The target is an XRE family transcriptional regulator from Acetobacter.

Target sequence: MPVPAIKTAVKEALKRIGGIDAAASIVRVGRSQLSDYGNRNSPQIVPVDVAVVLDNCAQSPLILAAMAHAEGFGLVPLHFGEGHIPKDMAKFAGEASLTIQRGFEALEDQRIDVHEAQELIRCLGNVILVSQHMQGTLGKIVSANKPHIVSENPEAGAA

Starting binder sequence: NRKLEEAEKLIEAFIELIEKAFKLSQLIIRIAEEQESGEDGDDEEEKELIQELKEMFRDLGELTEEFFQMSKEFFSQ

Computed backbone of the complex, before any changes:
Amino acid sequence: MPVPAIKTAVKEALKRIGGIDAAASIVRVGRSQLSDYGNRNSPQIVPVDVAVVLDNCAQSPLILAAMAHAEGFGLVPLHFGEGHIPKDMAKFAGEASLTIQRGFEALEDQRIDVHEAQELIRCLGNVILVSQHMQGTLGKIVSANKPHIVSENPEAGAA
Amino acid sequence: NRKLEEAEKLIEAFIELIEKAFKLSQLIIRIAEEQESGEDGDDEEEKELIQELKEMFRDLGELTEEFFQMSKEFFSQ
Repeated sequence: MPVPAIKTAVKEALKRIGGIDAAASIVRVGRSQLSDYGNRNSPQIVPVDVAVVLDNCAQSPLILAAMAHAEGFGLVPLHFGEGHIPKDMAKFAGEASLTIQRGFEALEDQRIDVHEAQELIRCLGNVILVSQHMQGTLGKIVSANKPHIVSENPEAGAA
Repeated sequence: NRKLEEAEKLIEAFIELIEKAFKLSQLIIRIAEEQESGEDGDDEEEKELIQELKEMFRDLGELTEEFFQMSKEFFSQ
């Protein structure tokens, strides 16, 4: 577990929020604890609920990304604004990746048995369903929205 | 204007992905039905169909990655 990378991400999140004092006003922990979470010489590690609040206030998933990279994963945004496109994109990415992996695994022996075929067809159906929802959602955004800057929600808050 | 045009490109990319997924499903059904019948007819044709299926899965993977790059650029503006 790359604890130093997580602590570096905490320091960057605090910087983007405006410093430790600003962050302390929106999380359940104090200045001393926040300083320790970003200090590589401290054994204190940021709690996950505080990490979510810090990332939200920094408007970037810095701490989450450090965790994902440590586990060999990347991130897919769930929210692109007030619509549900990011959630649908994350579901699509999961379904597509699984389907591709299962497809190549099933084809290693140049055969597809009935159970593998049924599973692949269900996976592809899920990809199609999510894609159709996203196409519809994007079509609504195109039809309803002229060039317009969509605000992110900066108040995801102190829990 | 430009953001609308980029959103339309994303929609077109989704249409292409959906079409590819449908074609994949149809080919899988055809191969599974032929294998279920137990007929070892034209082995060369079956090998060609399986190779086509592998190529379509690879294409789906490439389209998925391209779509995520387009999405990241679109929503970072």

All structures and outcomes here are computed predictions, untested by experiment.

With I50K, in its second helix, the binder is predicted to grip the target less well than the starting design, which remains the reference. The isoleucine rests against target Q110, whereas the lysine variant cannot be placed reliably. A flexible, charged side chain may be a poor substitute for a compact hydrophobic one here.

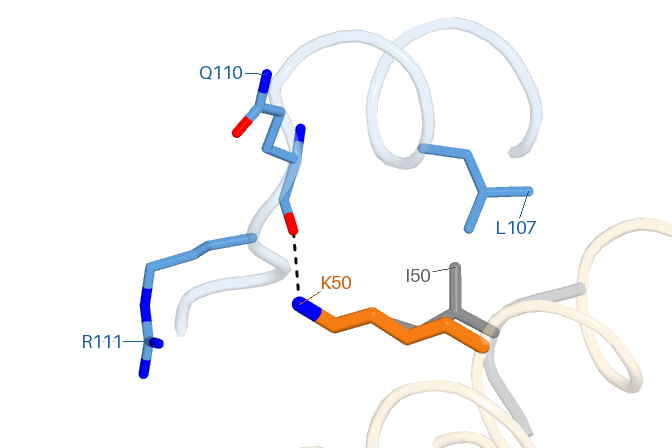
I50K beside target L107, Q110 and R111, with the old side chain gray, the new one orange and target residues blue. Each close-up shows one of several predicted models, with close polar atoms joined by dashes; the text counts only contacts that most of the models share.

The predicted affinity conferred by A32V, in the first helix, roughly equals that of the reference. The alanine only grazes target A117. Valine offers more nonpolar surface, but the variant's position on the target is too uncertain to show whether that surface is used. The mutation is not kept.

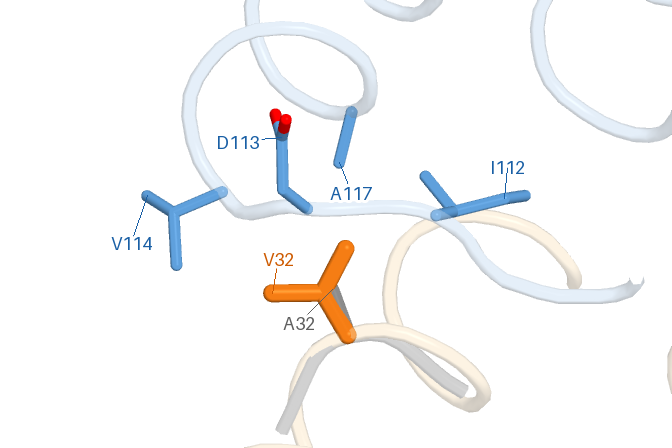
A32V overlaid on the earlier pose, near target I112, D113, V114 and A117.

For the E8I/A21M variant, we would expect weaker binding than for the reference. In the binder's first helix, E8 brushes target V142 and A21 sits against target I128. Both mutations add hydrophobic bulk, but no dependable model of the complex emerges, and their effects cannot be separated. Both are dropped.

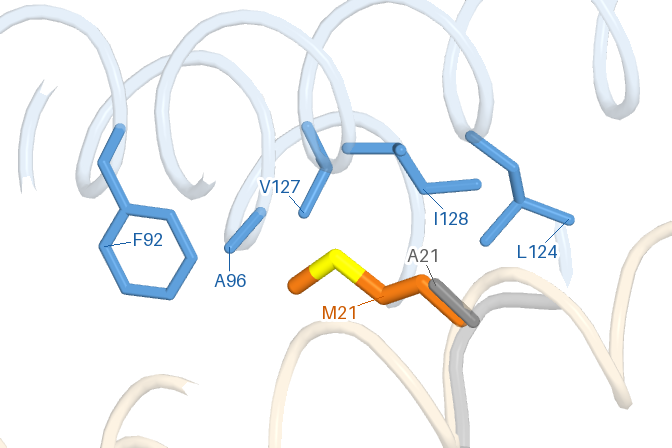
A21M overlaid on the earlier pose, among target F92, A96, L124, V127 and I128.

S25T/E33Q is predicted to render the binder more potent at binding the target, and the variant becomes the reference. In the first helix, S25 lightly touches target I121 and L124, while T25 settles against I121. Binder I50 also gains target L107. Position 33 makes no lasting contact with either side chain. Threonine's extra methyl group plausibly suits its aliphatic neighbor, although the trial does not isolate it.

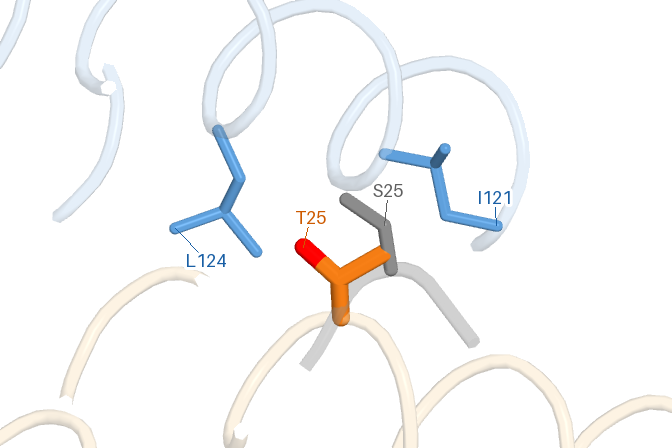
S25T with target I121 and L124.

Carrying L60I, the binder is predicted to bind far worse than the reference. L60, in the second helix, lies against target I100, and the isoleucine variant has no trustworthy docked position. The two side chains are isomers, so the likely issue is shape: isoleucine branches next to the backbone and may not reproduce leucine's fit. Leucine stays.

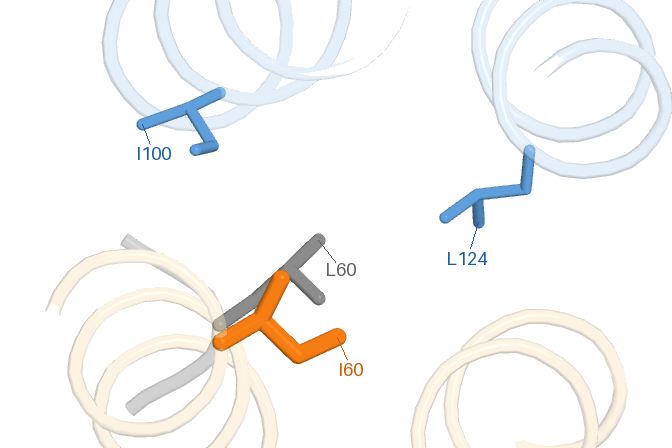
L60I overlaid on the earlier pose, with target I100 and L124.

E8P in the binder is expected to lower affinity for the target, and is discarded. In the reference, E8 leans on target V142, but where the proline variant sits is unresolved. Proline lacks the backbone amide hydrogen that a helix uses for hydrogen bonding, so it may distort the early part of the first helix.

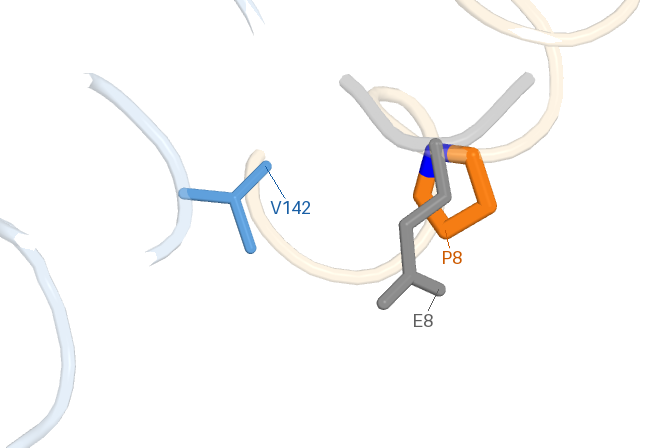
E8P overlaid on the earlier pose, beside target V142.

With L24V, the binder is modelled as holding the target less tightly, so the reference stands. Binder L24 meets target L124 from the first helix. Valine is one carbon smaller and may fall short of this hydrophobic partner, though the variant's placement is too doubtful to confirm it.

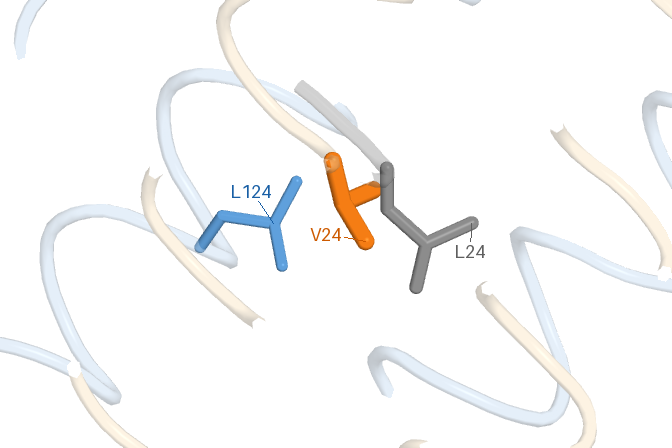
L24V opposite target L124.

The computed affinity conferred by F14Q trails that of the reference, and F14 is retained. From the first helix, its ring lies among target F92, S131, M134 and L138. Glutamine touches S131 and Q135 but gives up the hydrophobic partners. Binder F67 picks up target M134, while binder I18 loses target Q132. A polar amide appears unable to replace a broad ring in this largely nonpolar patch.

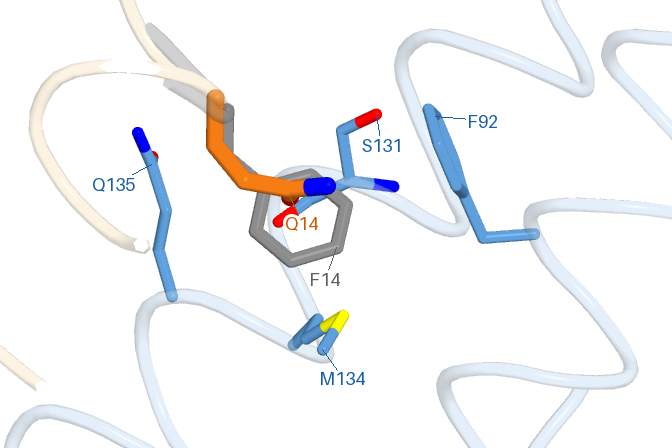
F14Q with target F92, S131, M134 and Q135, the old binder overlaid on the new pose.

For the I15E variant, we would expect stronger binding, and it takes over as the reference. I15, in the first helix, presses against target Q135. Glutamate touches that residue only lightly, but the backbone of binder I11 gains a hydrogen bond to it. A polar neighbor may suit the glutamine better, leaving its amide free to reach the binder's backbone.

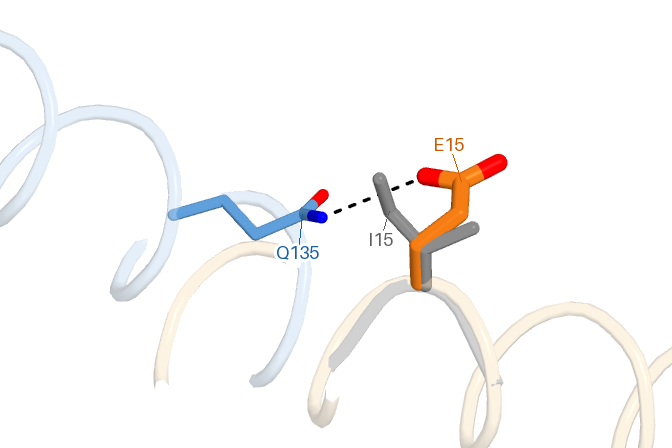
I15E beside target Q135.

A21F/I50V is predicted to leave the binder about as potent at binding as the reference, and is not adopted. Binder position 21 trades target I128 for A96, L124 and V127, while V50 keeps target L107 and Q110 and adds R111. Other contacts shift too: binder I18 gains target F92, for example, but binder I11 loses its hydrogen bond to target Q135. The ring finds room, and the gains and losses may simply cancel.

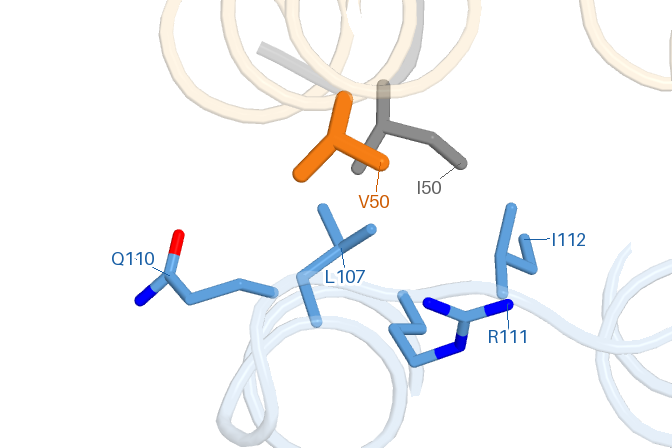
I50V with target L107, Q110, R111 and I112, the old binder overlaid on the new pose.

Carrying A32V, now alongside S25T, E33Q and I15E, the binder is predicted to bind better than the reference, and the mutation is kept. Alanine skims target A117, and valine extends this light contact to I112 and V114. Binder L4 and E36 lose target N145 and V114, respectively. The wider hydrophobic reach may help, but these faint contacts explain little. Since the same mutation made no clear difference earlier, its value seems to depend on the surrounding design.

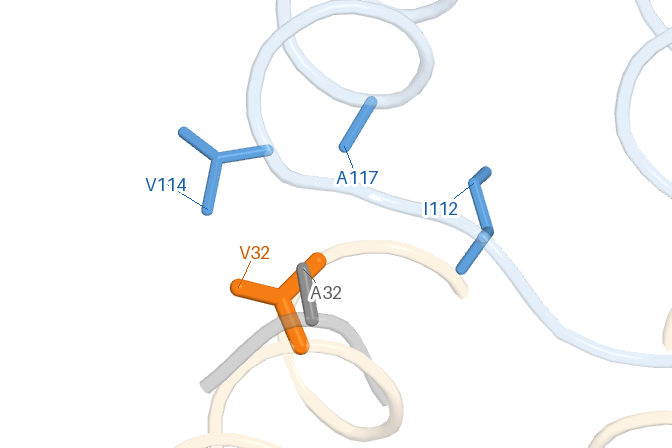
A32V with target I112, V114 and A117, the old binder overlaid on the new pose.

A7Y/L53V in the binder is expected to leave affinity essentially unchanged, so the reference stays. In the first helix, A7 just reaches target L138 and V142, whereas tyrosine lies against both and against I141. In the second, V53 preserves leucine's contact with target L107. Binder L4 regains target N145, but binder K54 loses a hydrogen bond to target Q110, and binder F68 parts from target M89. These losses may offset whatever the ring contributes.

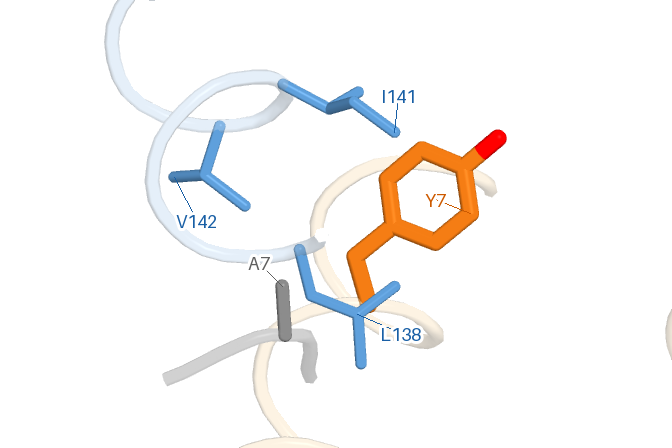
A7Y with target L138, I141 and V142.

With L4Y/L10Q/L53W, the binder's predicted grip on the target weakens, and the mutations are set aside. Near the binder's N-terminus, Y4 leaves target V142 for N145, K146 and P147, hydrogen bonding to the target backbone. Q10 retains only a slight touch on target L138, which leucine had covered. W53 keeps target L107, adds I112 and L120, and hydrogen bonds to the backbone of G103. However, binder I50 and F57 lose target L107, and binder K54 loses its bond to target Q110. Tryptophan may displace its neighbors, and glutamine may suit a leucine partner poorly, but neither effect is isolated.

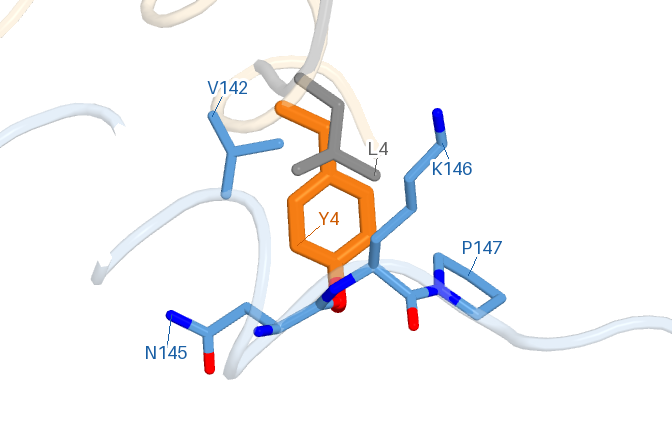
L4Y with target V142, N145, K146 and P147.

The affinity computed for I18V falls below that of the reference, which keeps its isoleucine. From the first helix, I18 fits against target I128, S131 and Q132, whereas valine only brushes these and Q135. The hydrogen bond from binder I11 to target Q135 also disappears, as does the contact of binder F68 with target M89. Removing a single carbon seems enough to loosen the fit.

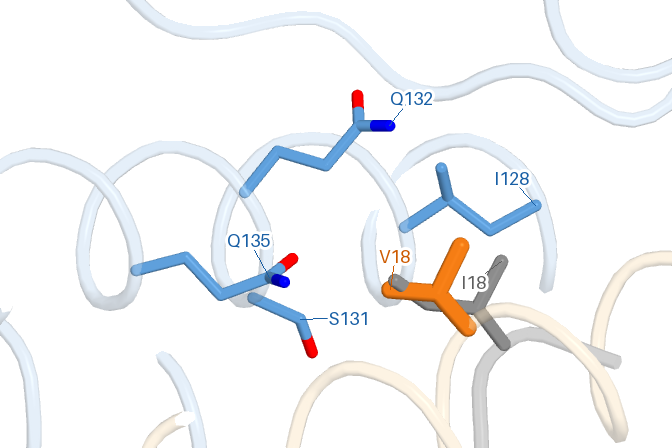
I18V with target I128, S131, Q132 and Q135.

For the L4Q/I50F/F68V variant, we would expect binding on par with the reference, and it is not carried forward. Q4 is in looser contact with target V142 than leucine was. F50 keeps target L107, Q110 and R111 and adds I112. In the second helix, F68 spans target M89, F92 and A93, but valine merely grazes A93. Binder K54 again loses its bond to target Q110. The ring gained at 50 may compensate for the ring lost at 68, though the individual effects are unknown.

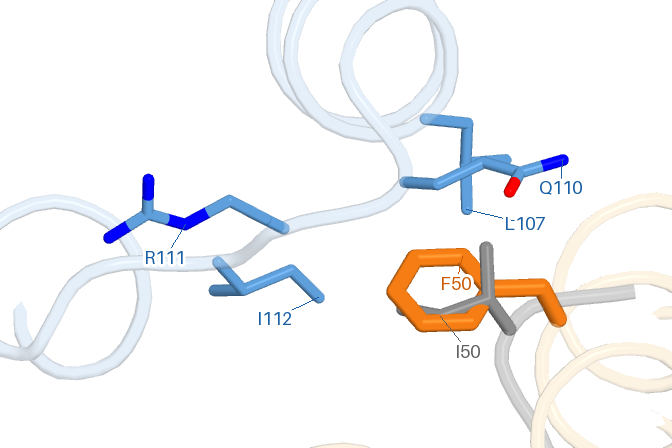
I50F with target L107, Q110, R111 and I112.

L24I is predicted to render the binder more potent at binding, and yields a new reference. Both side chains contact target L124, and binder L4 regains target N145 some distance away. The contacts alone do not explain the improvement. Isoleucine branches as valine does but retains leucine's size, which suggests that the earlier valine lacked reach and that branching is acceptable here.

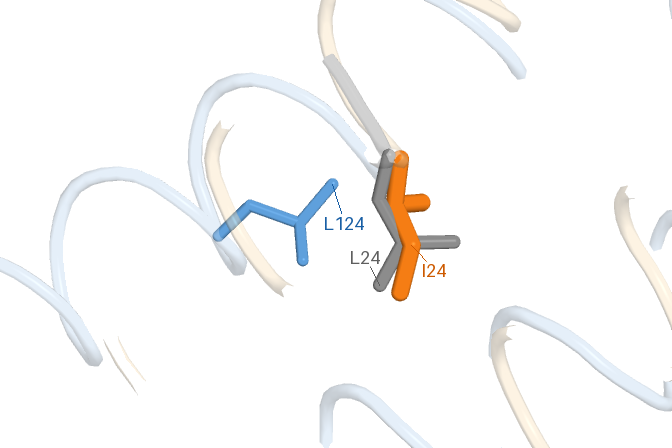
L24I opposite target L124, the old binder overlaid on the new pose.

Carrying K54R/R58I/F67I, all in its second helix, the binder is modelled as binding better, and this variant becomes the reference. R54 stays against target L107 and exchanges lysine's hydrogen bond to Q110 for one to the L107 backbone. R58 scarcely meets target F104, whereas I58 rests firmly on it. I67 keeps target F92 but gives up M89. An aliphatic side chain on an aromatic ring is a plausible gain, as is arginine's backbone bond, but the credit belongs to the set.

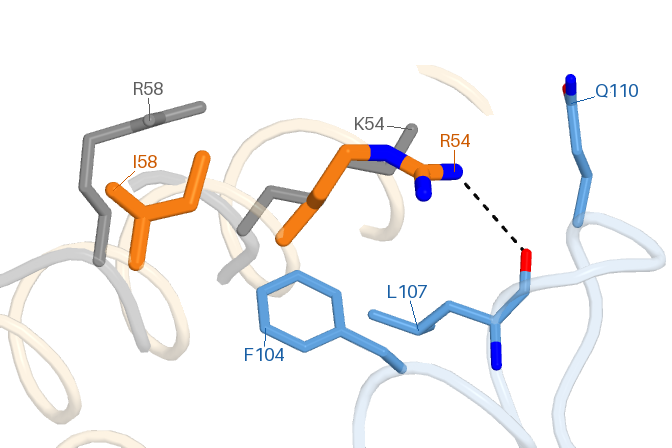
K54R and R58I with target F104, L107 and Q110.

I28V/Q69M/S71Y in the binder is expected to reduce affinity, and is not retained. In the first helix, V28 keeps target A117 and I121 but loses L120. In the second, Q69's contact with target P61 gives way to methionine's faint contacts with S60, P61, L62 and A65. Y71 keeps target M89 and adds F80, hydrogen bonding to its backbone, and binder I31 gains target I112. The looser fits at 28 and 69 may outweigh these additions, though no mutation is tested alone.

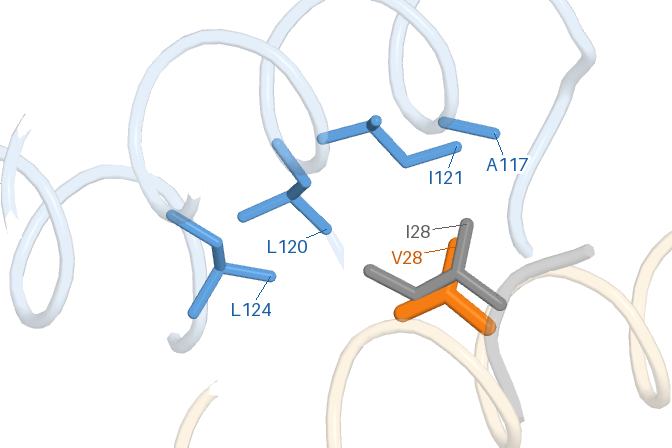
I28V with target A117, L120, I121 and L124.

The best design overall carries I15E, L24I, S25T, A32V, E33Q, K54R, R58I and F67I. Its interface is modelled with confidence, and it is predicted to bind far better than the starting design.

Final binder sequence: NRKLEEAEKLIEAFEELIEKAFKITQLIIRIVQEQESGEDGDDEEEKELIQELREMFIDLGELTEEIFQMSKEFFSQ

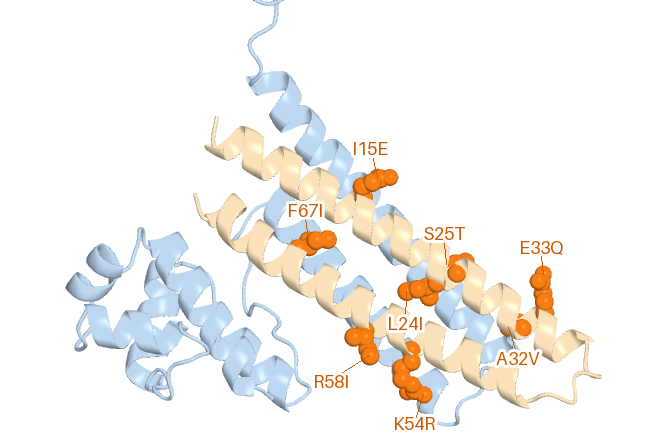
The final complex, with the target pale blue, the binder pale orange and the side chains that differ from the start as orange spheres.

For this target, the predictions favor two helices presenting closely fitted hydrophobic side chains. Along the binder's first helix, they favor a ring at 14 against target F92, M134 and L138, and isoleucine at 18 and 24 against target I128 and L124. Binder T25 and I28 cover target I121, and valine at 32 helps in the later background. Along the second helix, the favored design has a hydrophobic residue at 50 by target L107, F57 and I58 on target F104, leucine at 60 on target I100, and F68 across target M89, F92 and A93, although that ring was replaceable in one combination.

Polar groups are favored where they have partners. In the final model, binder E15 and the I11 backbone hydrogen bond to target Q135, binder R54 bonds to the target L107 backbone, and binder E65 to target H69. Binder E73 forms a salt bridge with target R16. Positions 65 and 73 were never varied, so their importance is untested.

The predictions disfavor proline at binder position 8, glutamine at 14, valine at 18 or 24, lysine at 50 and, most strongly, isoleucine at 60. They also caution against treating similar side chains as interchangeable, since leucine to isoleucine is favored at 24 and costly at 60. Added bulk offers no assured gain either: each variant that introduces an aromatic ring makes new contacts but gives up others, and none is predicted to bind better than its reference.